# Shaping a nanobody against a bacterial oxidoreductase

The target was an oxidoreductase from Alphaproteobacteria: MTVIVTDTGFAPDDWTEGFVALGAANDAEALDVPSDADPNQIPICDGLHMVRIDFPSSADGRGFTIARALRLRGYTGRLRARGHVLADQYAMARRCGFDEVEIDASLAKRQPAEQWQFRANWQAHDYQNRLRGAATG

The starting binder was a 119-residue nanobody: ELQLVESGGGLVQAGGSLTVSCAASGDISSADFVGWSRQAPGKERELVAEIQPHGGIVYADTVKGRFTISRDNAKNTLYLQMNSLKPEDTAMYYCAAESLTPYMSTKHWGQGTQVTVSG

Modelled complex:
Amino acid sequence: MTVIVTDTGFAPDDWTEGFVALGAANDAEALDVPSDADPNQIPICDGLHMVRIDFPSSADGRGFTIARALRLRGYTGRLRARGHVLADQYAMARRCGFDEVEIDASLAKRQPAEQWQFRANWQAHDYQNRLRGAATG
Amino acid sequence: ELQLVESGGGLVQAGGSLTVSCAASGDISSADFVGWSRQAPGKERELVAEIQPHGGIVYADTVKGRFTISRDNAKNTLYLQMNSLKPEDTAMYYCAAESLTPYMSTKHWGQGTQVTVSG
């Protein structure tokens, strides 16, 4: 059973459309992206509403770079980190552009929702909003 | 207290090259994110290039293939090599360093260096 982590805590997965592997179709609504993907080769089109990026271990930071690059390329849809993402990394995930984190039940037991919520204060330090919004110096 | 001072800006002809530098008063390698942003008159500040904690680098689409960010930890300096400059690259260029803990983010900006591309 998987758990979706957002700023408000744990929730069940509400995405029912499924995921298509990167490169399998040009018009996919949701893409599964491996950690070694080239961020410049990930297609962004009007029909793309969800991108899920794999984290095969908590020490693998390549998914954060992919997420950041997608946001800089103008992707505005849902962006999910899936796999070995720790509660201590949640602020980093948000900073790099992820909306949510997908973890399995065993990780959720080791790091209950309170640990993730404590780290969800990223909005006070939201780098993306400062890049997109304020013309302050 | 980390302070950042940009230098190397100036007037350059379209198609030319320029390197801007950012000298840090503290250990720049301790920052989680370091990067360059720019702001043209009447426009919002935009990220140009960023080095992430694991060493990954991102660039804005408008500068990919033309600009290169690099860091020299021994000199405590961040660089942006800008090639094939266009009039659209005219902007104030700002260096930034950000440290992100589970509890807070601390971000430092320099005062900026002006790059003007003519022609």

The site was largely helical. It combined the target's hydrophobic Phe64, Leu72, Met92 and Phe118 with its positively charged Arg68 and Arg95, and the nanobody met it mainly through the CDR2 and CDR3 loops. Residues are numbered sequentially along each chain, without an antibody scheme.

All structures and binding effects described here were computed, not observed in experiments. Each variant was built on, and compared with, the best design so far, called the template.

## 1. Gln52→Ile and Met104→Gly

Together, these mutations were predicted to boost binding greatly. In CDR2, Gln52 had hydrogen-bonded to target Thr65; isoleucine gave up that bonding and nestled against both Thr65 and its neighbor Phe64. In CDR3, Met104 had rested on target His125, which glycine only grazed. Binder Pro102 also gained contact with target Phe118, while binder Phe33 lost target Met92.

A better hydrophobic match at position 52 was plausible, though neither mutation was tested alone. Both entered the template.

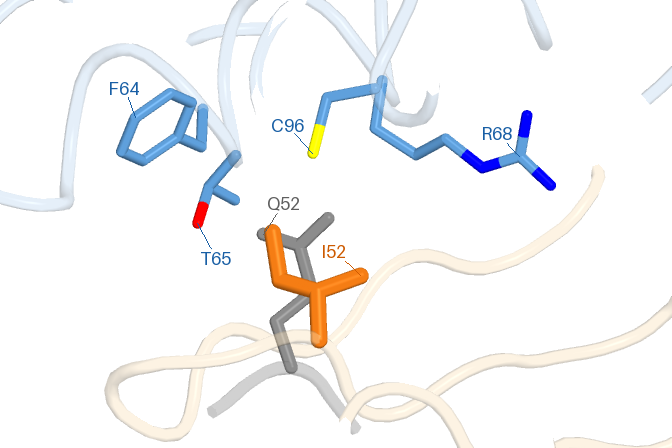
Gln52→Ile near target Phe64 and Thr65, with the old side chain gray, the new one orange and target residues blue. Here and below, any dashes link polar atoms that lie close in one sampled model; the text goes by what most predictions agree on, which may be fewer bonds.

## 2. Thr101→Ser and Gly104→Asp

The predicted effect of this CDR3 pair was positive. Thr101 had made no lasting contact, and serine just brushed target Trp122. Position 104 traded faint contacts with target Asn121, Trp122 and His125 for an equally faint one with Asn129. Such light touches did not explain the gain, but both mutations were carried forward.

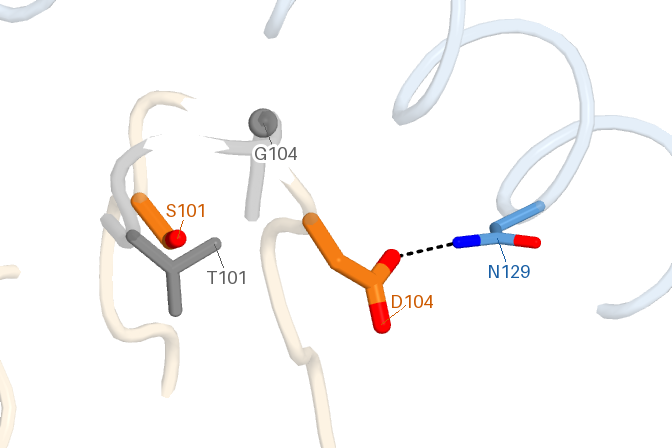
Gly104→Asp and Thr101→Ser with target Asn129, the old binder overlaid on the new pose.

## 3. Ala31→Ile and Pro53→Arg

This variant was computed to be unfavorable. Position 31, in CDR1, stayed clear of the target with either side chain. In CDR2, Pro53 had sat against target Met92, which arginine hardly reached. Binder Asp32 and Phe33 picked up that methionine, but binder His54 lost target Gly61 and Phe64. Compact proline may have suited this nonpolar spot better than a long, charged chain. Neither mutation was kept.

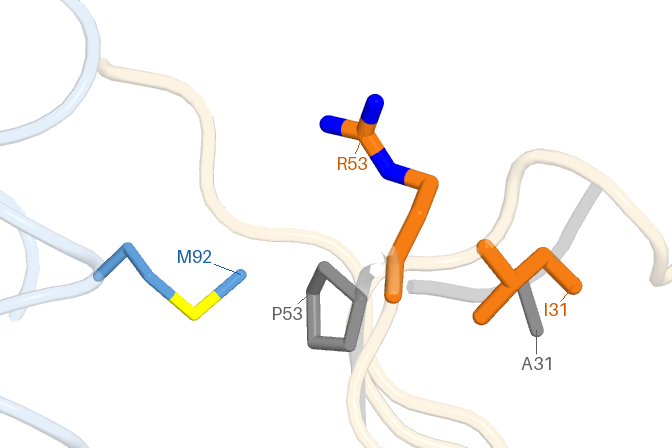
Pro53→Arg and Ala31→Ile, shown with target Met92.

## 4. Glu50→Asp

Shortening this CDR2 side chain was predicted to weaken binding sharply. Glu50 had formed salt bridges with target Arg68 and Arg95, whereas aspartate held only Arg68. The pose shifted, and binder Glu98 lost its packing against target Arg95. Since the charge was unchanged, glutamate's extra methylene probably supplied the reach needed to span the arginines. The template retained Glu50.

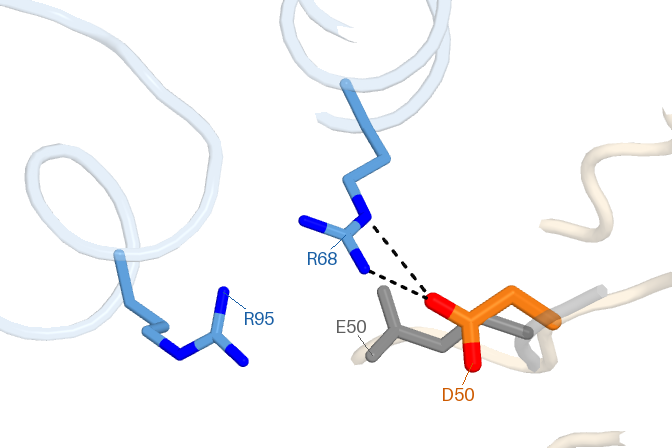
Glu50→Asp with target Arg68 and Arg95.

## 5. His54→Phe

This CDR2 mutation was predicted to strengthen binding. Histidine had lain against target Gly61, Phe64 and Met92; phenylalanine preserved those contacts and added Ala59. As the pose adjusted, binder Ile52 also met target Arg68. A slightly larger, less polar ring likely fitted this hydrophobic patch better, with no ring nitrogens to pull out of water. Phe54 joined the template.

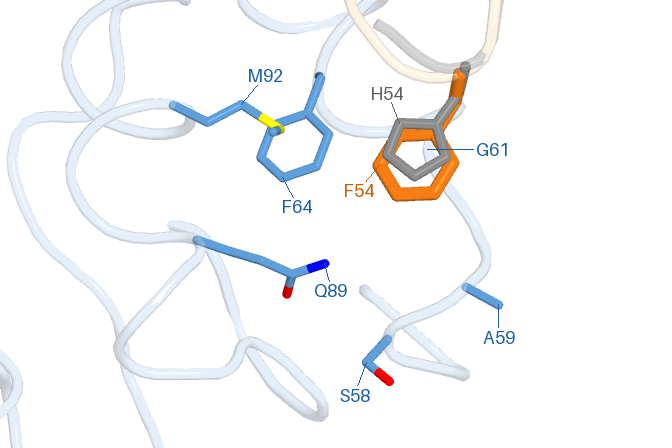
His54→Phe among target Ala59, Gly61, Phe64 and Met92.

## 6. Tyr103→Gln and Ser105→Arg

The predicted effect of these CDR3 mutations was neutral. Tyr103 had leaned on target Phe118, and glutamine kept only a trace of that contact. In a shifted pose, Arg105 hydrogen-bonded to the backbone of target Arg119 and pressed against His125, where serine had lacked a steady partner. Gain and loss may have canceled, or both may have mattered little. The template stayed as it was.

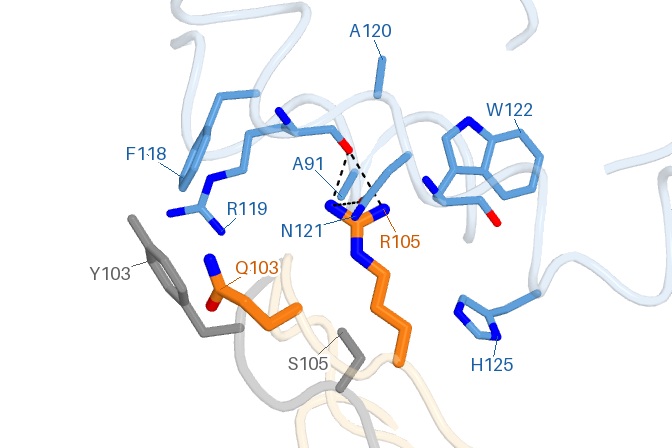
Ser105→Arg and Tyr103→Gln near target Phe118, Arg119 and His125.

## 7. Glu50→Trp and Gly56→His

This CDR2 pair was computed to be highly unfavorable. Tryptophan gave up the salt bridges to target Arg68 and Arg95 and found no stable replacement. Gly56 had skimmed target Thr65, but the nanobody now adopted a different pose, with His56 hydrogen-bonding to target Asp38 and Asn40. Losing Glu50 was a likely cause, given variant 4, although histidine could have contributed. Both mutations were dropped.

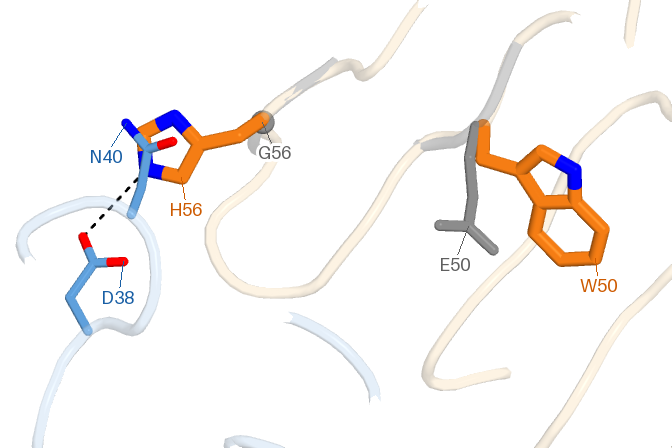
Gly56→His and Glu50→Trp with target Asp38 and Asn40, the old binder overlaid on the new pose.

## 8. Gly56→Phe and Tyr103→Leu

These mutations were predicted to diminish binding substantially. Phe56 spread across target Gly61, Arg62 and Thr65, while Leu103 let go of target Phe118. The pose moved, separating binder Ile52 from target Arg68 and binder Val58 from target Ala69. The added ring may have won its contacts by displacing its CDR2 neighbors. The template was unchanged.

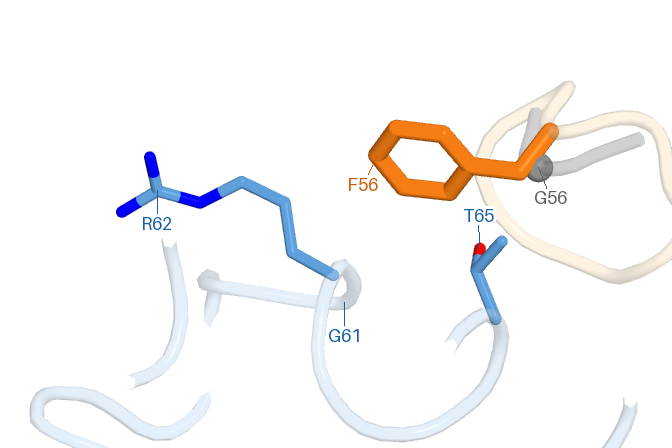
Gly56→Phe beside target Gly61, Arg62 and Thr65.

## 9. Phe33→Asp and Glu98→Gln

Here the predicted effect was strongly negative. Phe33, in CDR1, had covered target Arg95 and Cys96, and Glu98, in CDR3, had formed a salt bridge with the same arginine. The variant could not be placed reliably on the target, so its contacts were unknown. Removing both an aromatic surface and a charge partner from around Arg95 was a reasonable explanation. Neither mutation was retained.

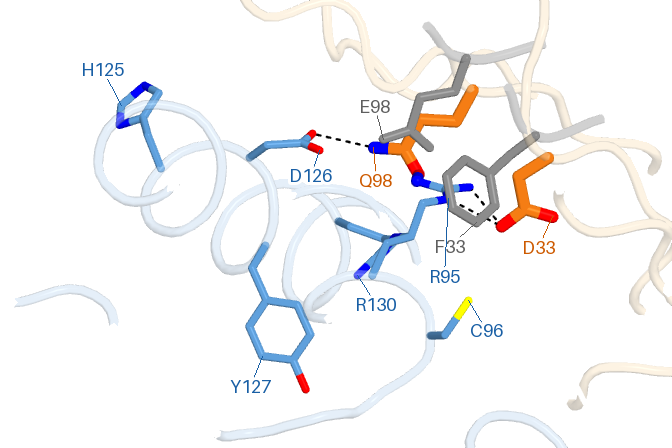
Glu98→Gln and Phe33→Asp, shown with target residues including Arg95 and Cys96.

## 10. Phe54→Leu and Leu100→Gln

This combination was predicted to weaken binding greatly. Leu54 held target Gly61 and Phe64 but lost Ala59 and Met92. In CDR3, Leu100 had fitted against target Ala91, Met92 and Arg95, whereas glutamine merely brushed Arg95. In the shifted pose, that arginine gained a backbone hydrogen bond with binder Ser99 but lost its salt bridge to binder Glu50.

Each mutation stripped nonpolar cover from target Met92, so either could have been responsible. Both were discarded.

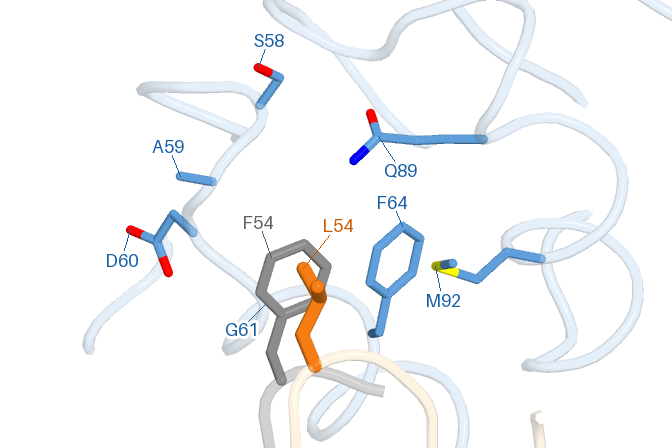
Phe54→Leu among target Ala59, Gly61, Phe64 and Met92.

## 11. Pro53→Tyr

On its own, this mutation was computed to be very unfavorable. Tyrosine still contacted target Met92, as binder Asp32 and Phe33 now did too, but the pose shifted and binder Ile52 lost target Phe64 and Thr65. As in variant 3, replacing proline with something larger came at a neighbor's expense, suggesting that its size or rigidity helped seat CDR2. Pro53 stayed.

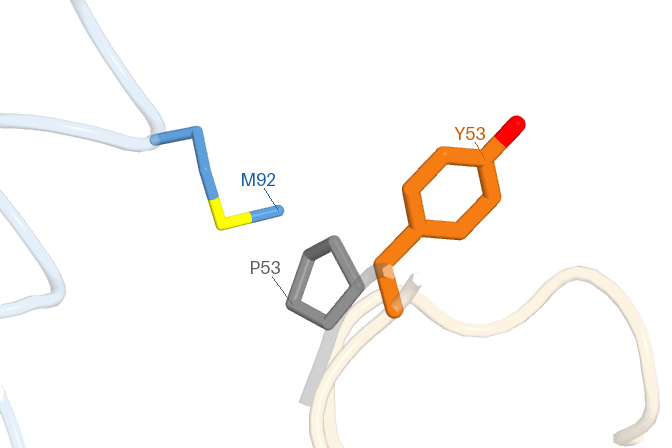
Pro53→Tyr next to target Met92.

## 12. Tyr103→Gly

Removing this side chain was predicted to leave binding about the same. The contact with target Phe118 disappeared, and glycine only grazed target Asn121. The aromatic pairing apparently contributed little overall. The template kept its tyrosine.

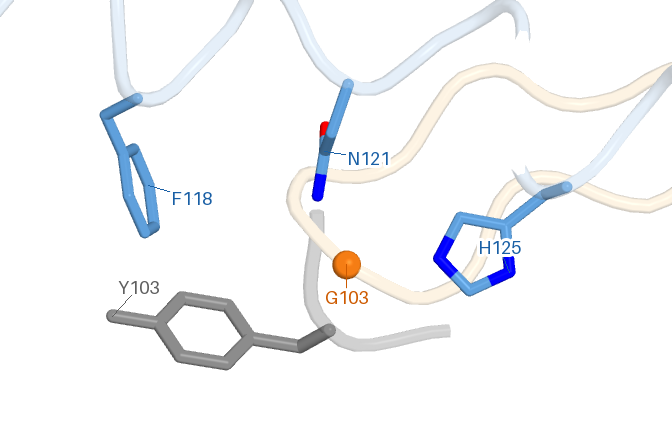
Tyr103→Gly with target Phe118, Asn121 and His125.

## 13. Tyr103→Gln and Ser105→His

This pair was computed to be neutral. Gln103 again scarcely reached target Phe118. With a shift in pose, the previously unengaged position 105 met target Trp122 and Asp126 and made backbone hydrogen bonds with Trp122 and Asn129. As in variant 6, extra contacts brought no predicted benefit, perhaps because they replaced similarly good interactions with water. The mutations were not adopted.

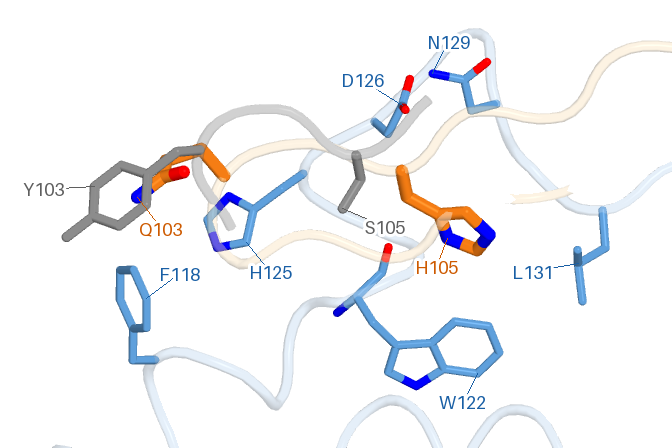
Ser105→His and Tyr103→Gln near target Phe118, Trp122, Asp126 and Asn129.

## 14. Tyr103→Val and Lys107→Val

Predicted binding was essentially unchanged by these CDR3 mutations. Val103 lost touch with target Phe118. Lys107 had placed a positive charge near target Arg95; valine removed it and settled against target Tyr127. That exchange looked helpful, and the contacts did not explain the lack of a gain. The template remained in place.

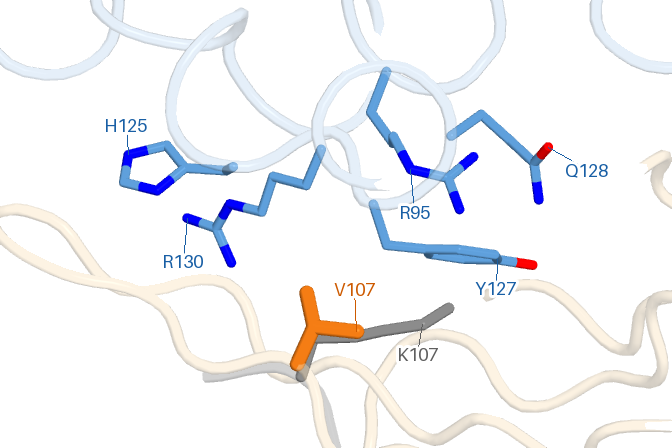
Lys107→Val with target Arg95 and Tyr127.

## 15. Gly56→Tyr and Tyr103→Leu

The predicted effect of this pair was large and negative. Tyr56 lay across target Gly61, Arg62 and Thr65, and Leu103 had no steady partner. Echoing variant 8, the pose shifted, binder Ile52 lost target Arg68, and binder Val58 lost target Ala69. Because position 103 had tolerated other replacements, bulk at 56 was the likelier cause, though it was never tested alone. Neither mutation was kept.

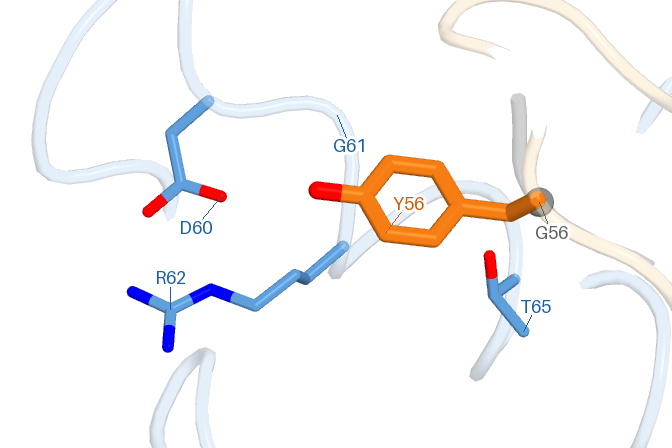
Gly56→Tyr beside target Gly61, Arg62 and Thr65.

## What this target wants from a binder

The best design was variant 5, which carried Gln52→Ile, His54→Phe, Thr101→Ser and Met104→Asp (by way of glycine). Its interface was modeled with confidence, and it was predicted to bind far better than the start.

Its sequence was: ELQLVESGGGLVQAGGSLTVSCAASGDISSADFVGWSRQAPGKERELVAEIIPFGGIVYADTVKGRFTISRDNAKNTLYLQMNSLKPEDTAMYYCAAESLSPYDSTKHWGQGTQVTVSG

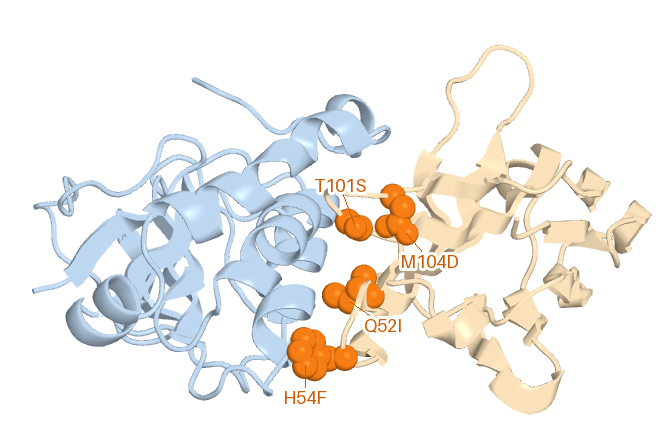
The final complex, with the target pale blue, the binder pale orange and side chains that differ from the start as orange spheres.

The predictions favored long acidic side chains facing the target's arginines. Binder Glu50 spanned target Arg68 and Arg95, and even aspartate was a poor substitute. Binder Glu98 and aromatic Phe33 also flanked Arg95, though they were only tested together.

They also favored nonpolar cover over target Phe64 and Met92. The clearest case was binder Phe54, with Ile52 and Leu100 supported by paired mutations. Binder positions 103, 105 and 107 tolerated change in several variants but offered no predicted gain.

The changes to avoid were shortening or removing the acid at binder position 50, thinning the hydrophobic cover, and putting large residues at Pro53 or, probably, Gly56. In these models, new contacts did not compensate for unseating CDR2.